# Mutating an antibody Fv against RecO

The target was the DNA repair protein RecO from Streptococcus.

Target sequence: MQKTLELMEQGLDYEVLTNIFEIQILSRFGVSLNFHECRFCHRVGLPFDFSFTYSGVLCPEHYDKDERRSHLEPNIPYLLDQFQAVQFSELETISLKSELKKQLRKVIDQIYEEYVGIHLKSKKFIDSLGDWGEILKNKESK

Starting Fv, numbered sequentially along each chain: VH: EVQLQESGPSLVKPSQTLSLTCSVTGDSVTRDQWSWIRKFPGNKLEYMGYINGGGSTYYHPSLKSRISITRDTSKNQYYLQLNSVTTEDTATYYCASTYSYVWGAGTTVTVSS VL: DIVLTQSPATLSVTPGDSVSLSCRASQSIGQLLHWYQQKSHESPRLLIKYATSRLSGIPSRFSGSGSGTDFTLSINSVETEDFGMYFCQQFFDSPKTFGGGTKLEIK

Backbone model:
């Protein structure tokens, strides 16, 4: 939490930092998602797609396990895996274009709706974070 | 084994619409992200866009006003339409699979009067 | 747009030489980079996915390294079938972009 605020002061992309925070705090809501390896064969380093049904990623050989899988570009599950694993002390400047940031925002919002049952940026979500909610709200208004 | 093959005209007149077909075998067009990529004279590559398994599309911003990528799941094909072509659209056009990394052989399209 | 700068533009070598091809990105792209080979009159062929992972069926003399902004394709002991064009492609952000290519040719 403290490190996230320090990185924001260093001029890193606030939307990306917010996304990293949102992914890393999922465990605080009792949500455990696997973005790193295929849910069925446990292979890594493949063009994954995300499955809400299986709470994780599927490789091409196992796409058939979920006919309603997300159909994400492979860079999205890769970024979500990196966001889940990254230590804030290891972050460097990241620049993402608005289209990719929109895709990240959409999938993260859907994760929270499906597994946590809230809309991000709602007053209810912000209040549930206490000090973090106030900090995020103030940064957005600027 | 996934295989892709482009088909369509080799010559198109300026201001007309370029229409290409990619025929997919060895996988369903609903399972992958299916791309169009072109190579200009001088070996410059440009990623044009895709249609994914769910039917959503992405288009390169410089082409967005005149490009359309569609599919026909019953024929297992996907299509490129590029409106209002000019001589600068002369290129070899490839279809490609994002997940299997396979490219078609390419089809050269010349835009000329 | 993310610019990929490949160097050298042309690399003239004798079979048996070992070479390194450079690709530099205008911003960090993690490991979201592919290396392709295209020989005359052939389709592009993927060699290395995700910067470092050699595709099945690609000879072990090919290897990829790098993360962030600096990437290298290495060919240990070039063979006559290796001559052709090599290009890198990023898929970190839209639009996806390609490098200008390196031509590997016989000396």
């Amino acid at each position: 939490m403290q490190k996230t605020l320090e990185l924001m002061e260093q001029g890193l992309d606030y939307e990306v930092l917010t996304n990293i925070f949102e992914i890393q705090i999922l465990s605080r809501f009792g949500v455990s998602l696997n973005f790193h390896e295929c849910r069925f064969c446990h292979r890594v380093g493949l063009p994954f797609d995300f499955s809400f049904t299986y709470s994780g990623v599927l490789c091409p050989e196992h796409y058939d396990k979920d006919e309603r899988r997300s159909h994400l570009e492979p860079n999205i599950p890769y970024l979500l895996d990196q966001f889940q694993a990254v230590q804030f002390s290891e972050l460097e400047t990241i620049s993402l274009k608005s289209e990719l940031k929109k895709q990240l925002r959409k999938v993260i919002d859907q994760i929270y709706e499906e597994y946590v049952g809230i809309h991000l940026k709602s007053k209810k979500f912000i209040d549930s974070l206490g000090d973090w909610g106030e900090i995020l709200k103030n940064k957005e208004s600027k | 084994e996934v295989q892709l093959q482009e088909s369509g005209p080799s010559l198109v007149k300026p201001s007309q619409t370029l229409s290409l077909t990619c025929s997919v075998t060895g996988d369903s067009v609903t399972r992958d992200q299916w791309s169009w990529i072109r190579k200009f004279p001088g070996n410059k590559l440009e990623y044009m866009g895709y249609i994914n398994g769910g039917g959503s599309t992405y288009y390169h911003p410089s082409l967005k006003s005149r490009i359309s990528i569609t599919r026909d799941t019953s024929k297992n094909q996907y299509y490129l339409q590029l409106n209002s072509v000019t001589t600068e659209d002369t290129a070899t056009y490839y279809c490609a699979s994002t997940y299997s990394y396979v490219w078609g052989a390419g089809t050269t399209v010349t835009v000329s009067s | 747009d993310i610019v990929l700068t490949q160097s050298p533009a042309t690399l003239s070598v004798t079979p048996g030489d070992s070479v390194s091809l450079s690709c530099r990105a205008s911003q960090s792209i993690g490991q979201l980079l592919h290396w392709y080979q295209q020989k005359s009159h052939e389709s592009p062929r993927l060699l290395i996915k995700y910067a470092t992972s050699r595709l099945s069926g690609i000879p072990s003399r090919f290897s990829g390294s790098g993360s962030g902004t600096d990437f290298t394709l290495s060919i240990n002991s070039v063979e006559t079938e290796d001559f052709g064009m090599y290009f890198c492609q990023q898929f970190f952000d839209s639009p996806k972009t390609f490098g200008g290519g390196t031509k590997l040719e016989i000396k």

All structures here were computed rather than measured, and every effect on binding is a prediction drawn from them.

## 1. Light-chain Ser94Asn

Light-chain Ser94, in CDR-L3, only grazed target Glu73 and Lys97. Predicted affinity after Ser94Asn stood above that of the starting design. The asparagine formed a hydrogen bond to Glu73, probably because its amide reached farther than the serine hydroxyl. This variant became the parent, the design on which further mutations were made.

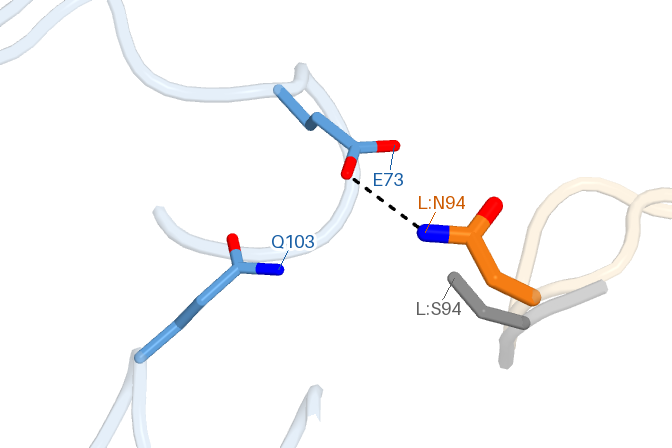
Light-chain Ser94Asn, with the old side chain in gray, the new one in orange, and target Glu73 and Gln103 in blue. The close-ups each come from a single predicted structure, whose polar contacts are dashed; the description keeps to bonds found in a majority of the models.

## 2. Heavy-chain Gly53His; light-chain Leu32Phe and Tyr50Arg

Heavy-chain Gly53 brushed target His71, and light-chain Leu32 lay against target Asn75 and Tyr78. Light-chain Tyr50, in CDR-L2, contacted target Gly45, Leu46 and Tyr78 and hydrogen-bonded to the Leu46 backbone. With these mutations, the Fv was predicted to bind far worse. No reliable pose emerged, so lost tyrosine packing or crowding by the enlarged residues remained conjecture.

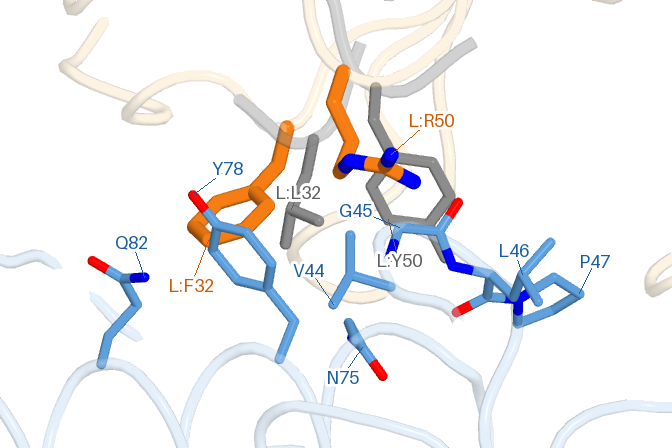
Light-chain Tyr50Arg and Leu32Phe, overlaid on the parent's pose near target Gly45, Leu46, Asn75 and Tyr78.

## 3. Light-chain Tyr50His, Phe92Tyr and Asp93Glu

Light-chain Tyr50 bridged target Leu46 and Tyr78. In CDR-L3, Phe92 met target Asn75, Leu79 and Leu96, while Asp93 engaged target Lys97 and Leu100. The net prediction was much poorer binding. The variant could not be placed with confidence, leaving the harm unassigned among the three mutations.

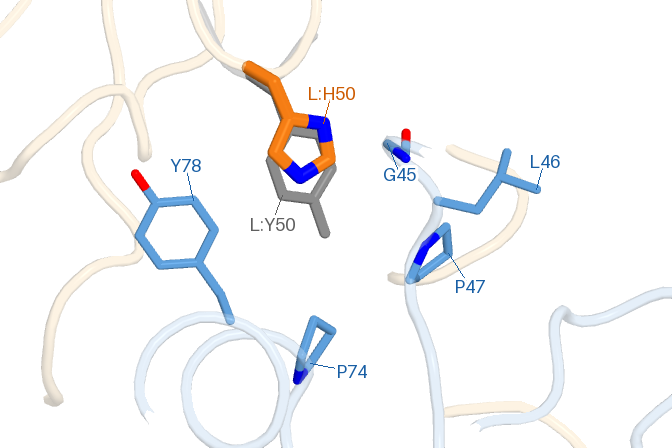
Light-chain Tyr50His, superimposed on the parent's pose beside target Leu46, Pro47 and Tyr78.

## 4. Heavy-chain Thr98Gly; light-chain Ser28Phe and Tyr50Asp

Heavy-chain Thr98, in CDR-H3, rested on target Pro74. Light-chain Ser28 had no stable partner, and light-chain Tyr50 covered target Gly45, Leu46 and Tyr78. Modeling suggested that this variant bound far less well. Its pose was uncertain, but glycine and aspartate would both offer less surface for nonpolar packing.

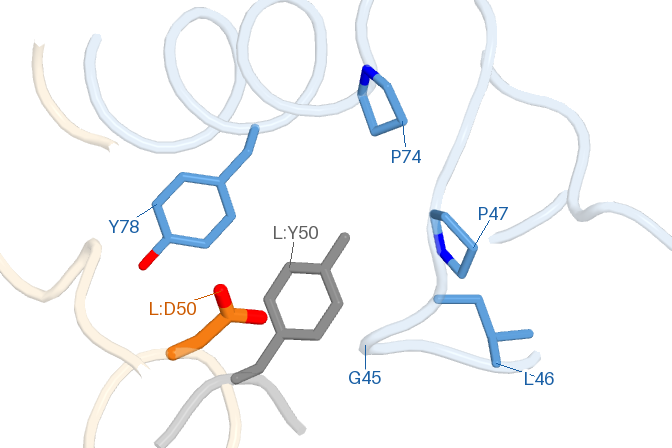
Light-chain Tyr50Asp with target Gly45, Leu46 and Tyr78.

## 5. Heavy-chain Tyr99Asn; light-chain Ser28Gly and Gly30Arg

Heavy-chain Tyr99, in CDR-H3, sat among target Pro47, Pro60, Tyr63 and Pro74. In CDR-L1, Ser28 made no lasting contact and Gly30 skimmed target Tyr78. Computed affinity fell far below the parent's. Without a dependable pose, contacts could not explain the drop.

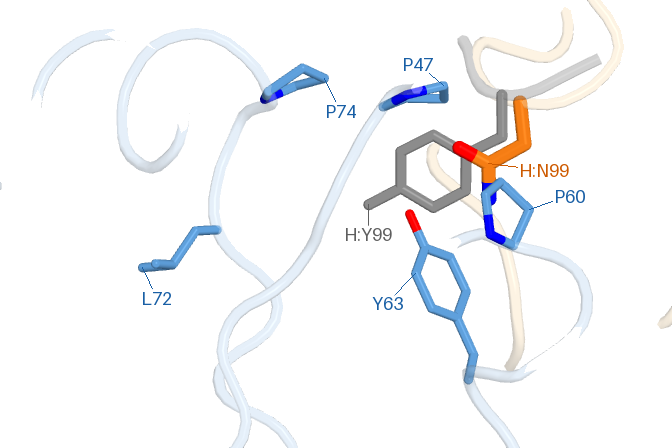
Heavy-chain Tyr99Asn, overlaid on the parent's pose among target Pro47, Pro60, Tyr63 and Pro74.

## 6. Heavy-chain Gln33Ile; light-chain Leu32Tyr and Lys96His

Heavy-chain Gln33 lightly touched target Glu73 and Pro74. Light-chain Leu32 contacted target Asn75 and Tyr78, and light-chain Lys96 formed a salt bridge with Glu73. Once mutated, the Fv was expected to bind far worse. No pose was convincing, although a mostly neutral histidine would be unlikely to preserve the salt bridge.

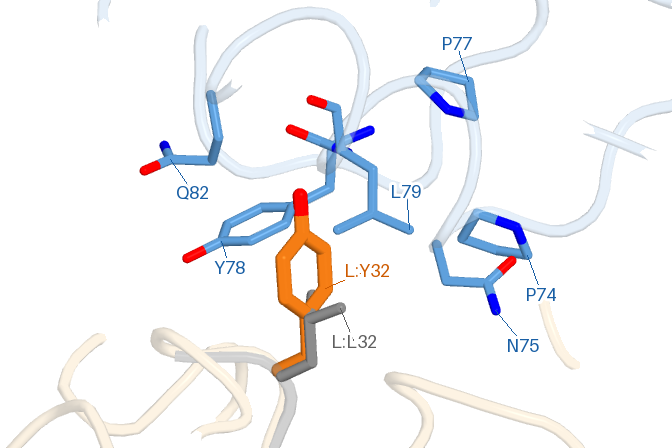
Light-chain Leu32Tyr, placed on the parent's pose near target Asn75, Tyr78 and Leu79.

## 7. Light-chain Gly30Trp

Light-chain Gly30, in CDR-L1, scarcely reached target Tyr78. The predicted result of Gly30Trp was greatly improved binding. The indole packed against target Tyr78, Gln82 and Phe83 on a helix and Ile94 in a loop, apparently covering a largely nonpolar patch that glycine had left open. Light-chain Leu32 also gained contact with target Leu79, while light-chain Tyr50 lost its contact with target Gly45 and its hydrogen bond to target Leu46. This variant became the parent.

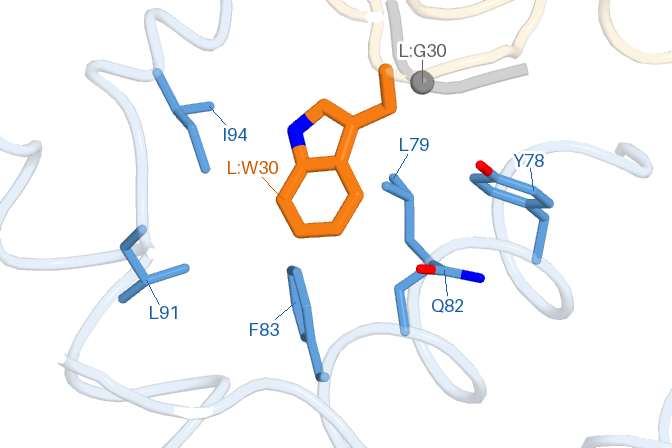
Light-chain Gly30Trp with target Tyr78, Gln82, Phe83 and Ile94.

## 8. Light-chain Gln31Lys

Light-chain Gln31, in CDR-L1, hydrogen-bonded to target Tyr78 through its own backbone. With lysine in place, the modeled Fv bound about equally well. The bond persisted, as expected for an interaction that did not use the side chain. The parent was kept.

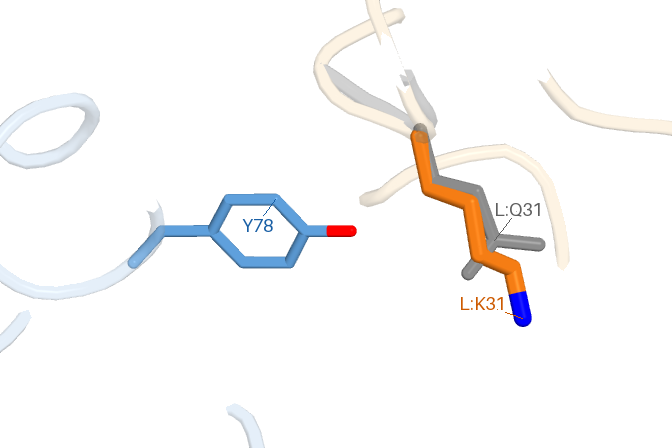
Light-chain Gln31Lys beside target Tyr78.

## 9. Heavy-chain Gly54Ile; light-chain Gln31Lys and Phe92Leu

The backbones of heavy-chain Gly54, in CDR-H2, and light-chain Gln31 and Phe92 hydrogen-bonded to target His71, Tyr78 and Asn75, respectively. The Phe92 ring also lay against target Leu79 and Leu96. Predicted affinity rose above the parent's.

Ile54 traded the hydrogen bond for packing against His71, while Lys31 and Leu92 preserved their predecessors' contacts. Light-chain Phe91 lost a backbone bond to Asn75. Since Gln31Lys alone had been neutral, the gain probably came from the added packing or a better leucine fit, though neither was isolated. All three mutations were carried forward.

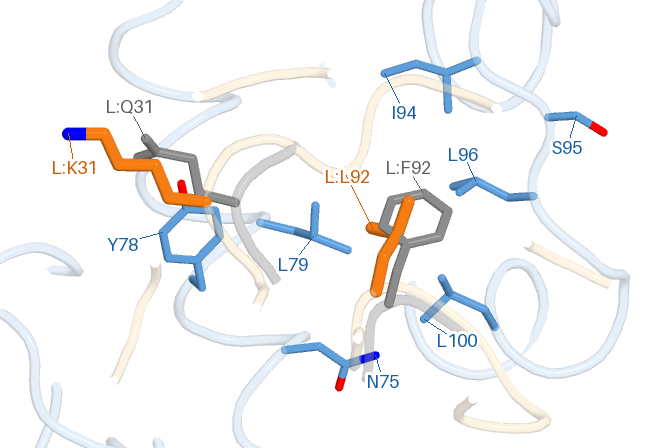
Light-chain Phe92Leu and Gln31Lys with target Asn75, Tyr78, Leu79 and Leu96.

## 10. Heavy-chain Ile54Tyr and Tyr101Ile; light-chain Phe91Tyr

Heavy-chain Ile54 and Tyr101 rested on target His71 and Pro47, respectively, and light-chain Phe91 grazed target Asn75. With these mutations, the Fv was predicted to bind worse. Both heavy-chain contacts survived, Tyr54 bonded to the backbone of target Arg69, and Tyr91 reached target Pro74. However, heavy-chain Arg31 and light-chain Lys49 lost hydrogen bonds to the target backbone, which may have outweighed the gains.

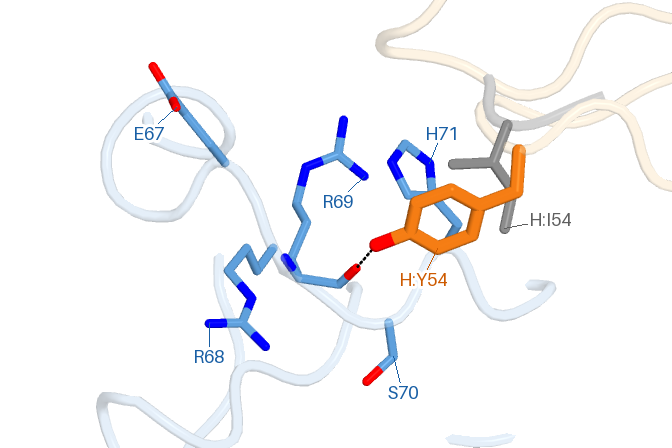
Heavy-chain Ile54Tyr with target Arg69, Ser70 and His71.

## 11. Heavy-chain Tyr50Phe and Asn52Gln; light-chain Phe91Arg

Heavy-chain Tyr50, in CDR-H2, both packed against and hydrogen-bonded to target Glu73. Heavy-chain Asn52 brushed target His71, as light-chain Phe91 did target Asn75. The computed outcome was much poorer binding. Lacking a hydroxyl, Phe50 kept only the packing, and Gln52 and Arg91 made only glancing contacts. CDR-H3 Thr98 and Tyr101 also lost their hold on target Pro74 and Pro47. The missing hydrogen bond was plausibly one of several costs.

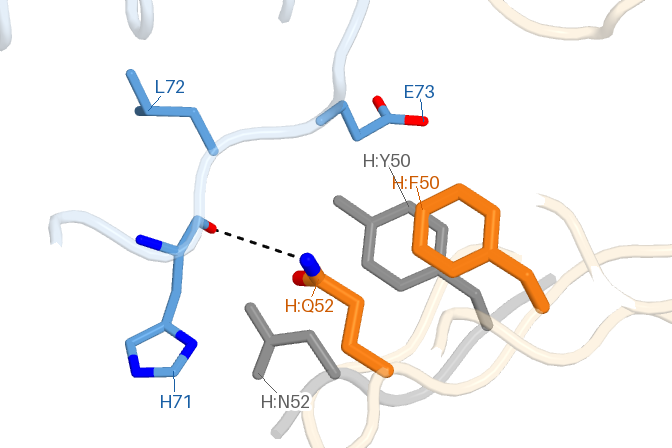
Heavy-chain Tyr50Phe and Asn52Gln with target His71, Leu72 and Glu73.

## 12. Heavy-chain Thr98Ile

Heavy-chain Thr98 lay against target Pro74. Modeling suggested that Thr98Ile left binding about the same. Isoleucine, also β-branched, kept that contact, implying that the threonine hydroxyl mattered little. Heavy-chain Gln33 gained a bond to the backbone of target Leu72 without evident benefit, and the parent was retained.

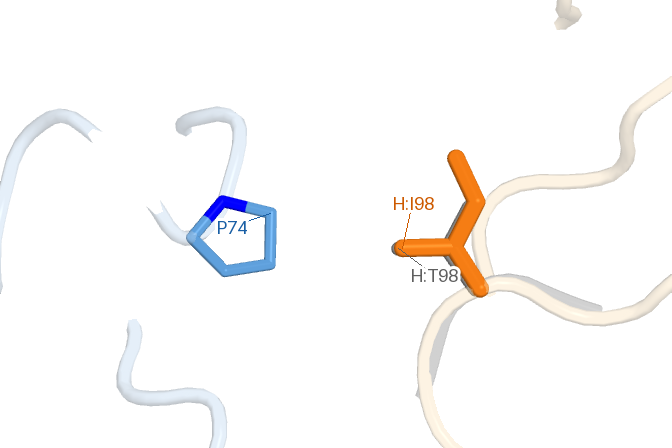
Heavy-chain Thr98Ile beside target Pro74.

## 13. Heavy-chain Ile54Ser and Tyr99Ser; light-chain Pro95Leu

Heavy-chain Ile54 contacted target His71, heavy-chain Tyr99 met target Pro47, Tyr63 and Pro74, and light-chain Pro95 skimmed target Lys97. Predicted affinity stood roughly level with the parent's. Ser54 still met His71, Ser99 touched target Pro60 and Tyr63, and Leu95 found no steady partner. New packing by heavy-chain Arg31 and light-chain Trp30 may have offset the missing ring and the contacts lost by light-chain Asp93 and Asn94. The mutations were not kept.

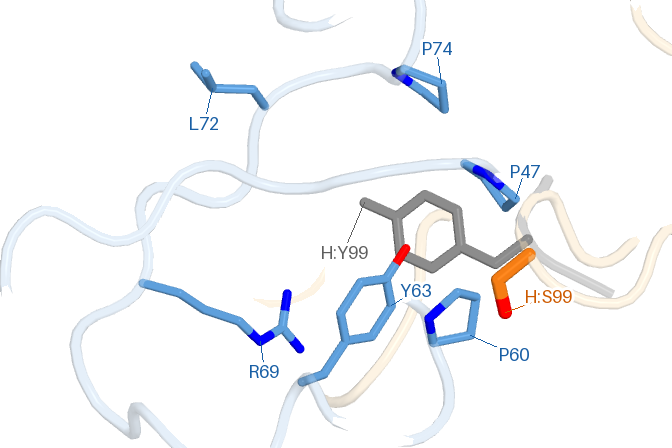
Heavy-chain Tyr99Ser with target Pro47, Pro60, Tyr63 and Pro74.

## 14. Heavy-chain Thr98Ile and Tyr99Phe; light-chain Tyr50Gly

Heavy-chain Thr98 and Tyr99 together covered target Pro47, Tyr63 and Pro74, while light-chain Tyr50 spanned target Leu46 and Tyr78. So mutated, the Fv was expected to bind far worse. Ile98 and Phe99 held their contacts, but Gly50 hardly reached Tyr78, which also lost its contacts with light-chain Trp30 and Lys31. Because Thr98Ile alone had been neutral, removal of the light-chain ring seemed the likeliest cause.

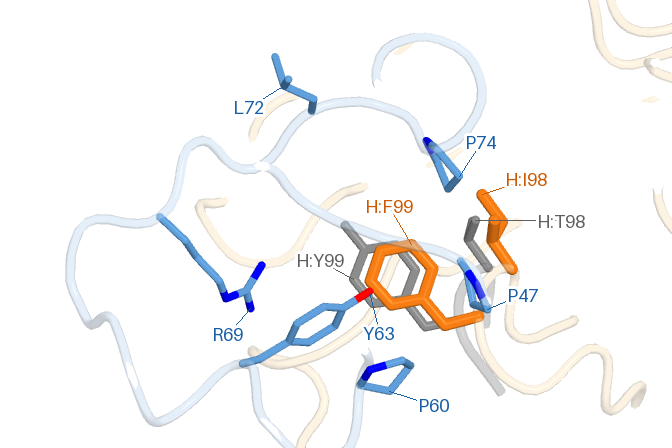
Heavy-chain Tyr99Phe and Thr98Ile with target Pro47, Tyr63 and Pro74.

## 15. Heavy-chain Thr98Leu; light-chain Gln27Asn and Trp30Gln

Heavy-chain Thr98 touched target Pro74. In CDR-L1, Gln27 engaged target Ser95, and Trp30 covered target Tyr78, Gln82 and Ile94. The net prediction was poorer binding. Leu98 kept its contact, Asn27 retained a hydrogen bond but lost its packing, and Gln30 reached only Tyr78. The smaller footprint at position 30 probably contributed, as may the loss of a salt bridge between light-chain Asp1 and target Lys97.

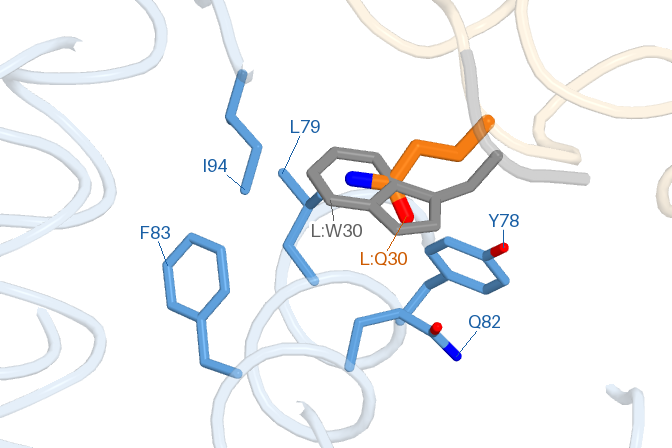
Light-chain Trp30Gln with target Tyr78, Gln82 and Ile94.

## 16. Heavy-chain Ile54Leu; light-chain Ser28Ala and Leu32Phe

Heavy-chain Ile54 met target His71. Light-chain Ser28 by now hydrogen-bonded to target Glu92, and light-chain Leu32 nestled among target Asn75, Tyr78 and Leu79. With the mutations in place, the modeled Fv bound less well. All three positions kept their packing, but Ala28 lost the hydrogen bond. Light-chain Trp30 shifted from Tyr78 toward target Leu91 and Glu92, and light-chain Lys31 and Leu92 each lost a contact with the helix. The bulkier Phe32 may have displaced its neighbors.

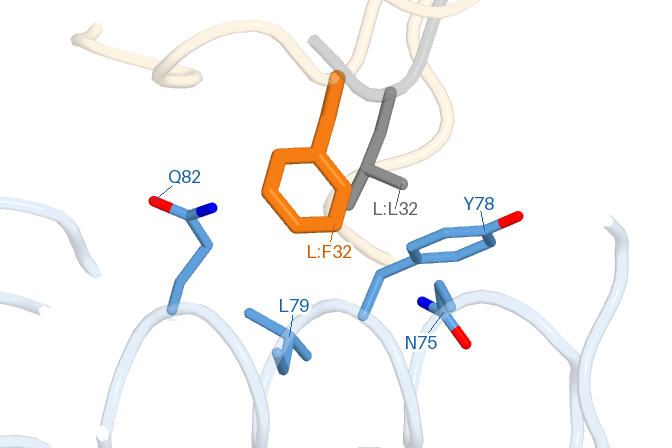
Light-chain Leu32Phe with target Asn75, Tyr78 and Leu79.

## 17. Heavy-chain Gly53Gln; light-chain Trp30Val and Asn94Glu

Heavy-chain Gly53 grazed target His71. Light-chain Trp30 covered target Tyr78, Gln82 and Ile94, and light-chain Asn94 bonded to target Glu73. Computed affinity stood far below the parent's. Gln53 made only faint contacts, Val30 fell short of Ile94, and Glu94 exchanged the Glu73 bond for a backbone bond to target Lys97. Heavy-chain Arg31, Thr98 and Tyr101 also lost contacts. Reduced packing and repulsion between the two glutamates were both plausible causes.

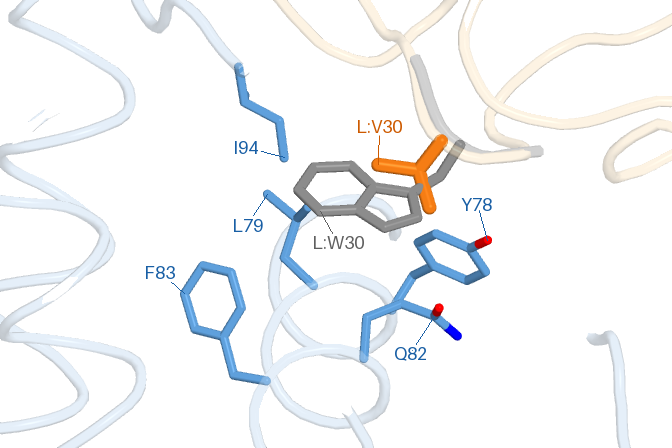
Light-chain Trp30Val with target Tyr78, Gln82 and Ile94.

## The final design and what RecO favored

Variant 9 was the best design, with predicted binding far better than at the start. It carried heavy-chain Gly54Ile and light-chain Gly30Trp, Gln31Lys, Phe92Leu and Ser94Asn.

Final Fv: VH: EVQLQESGPSLVKPSQTLSLTCSVTGDSVTRDQWSWIRKFPGNKLEYMGYINGIGSTYYHPSLKSRISITRDTSKNQYYLQLNSVTTEDTATYYCASTYSYVWGAGTTVTVSS VL: DIVLTQSPATLSVTPGDSVSLSCRASQSIWKLLHWYQQKSHESPRLLIKYATSRLSGIPSRFSGSGSGTDFTLSINSVETEDFGMYFCQQFLDNPKTFGGGTKLEIK

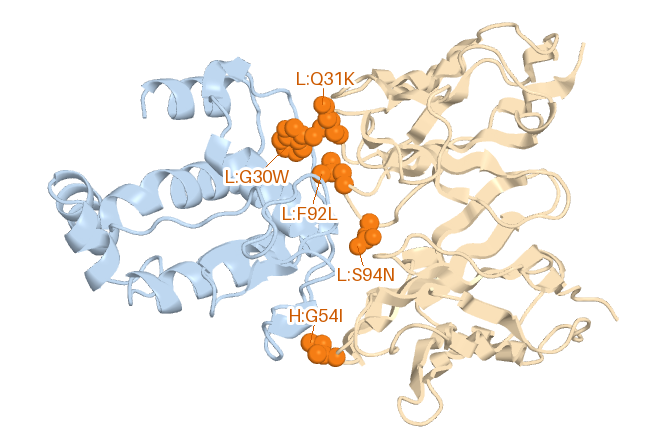
The final complex, with the target in pale blue, the Fv in pale orange and the mutated side chains as orange spheres.

Above all, the predictions favored enclosing the target helix around Tyr78 with light-chain residues: a broad tryptophan at 30, leucine at 32 and tyrosine at 50. Leucine or phenylalanine at light-chain 92 covered target Leu79 and Leu96. Around target Glu73, they favored hydrogen-bond donors and positive charge, supplied by heavy-chain Tyr50 and light-chain Asn94 and Lys96. Heavy-chain Arg31 and light-chain Asp1 added salt bridges to target Asp64 and Lys97. Only the benefits of light-chain Trp30 and Asn94 were isolated by single mutations.

Light-chain 31 accepted glutamine or lysine, heavy-chain 98 accepted threonine or isoleucine, and heavy-chain 54 and 99 tolerated serine in one combination. The changes to avoid, judging from predictions for variants with several mutations, lay mainly in the light chain: replacing Tyr50, shrinking Trp30, putting an aromatic ring at 32, or setting an acid at 94 opposite target Glu73.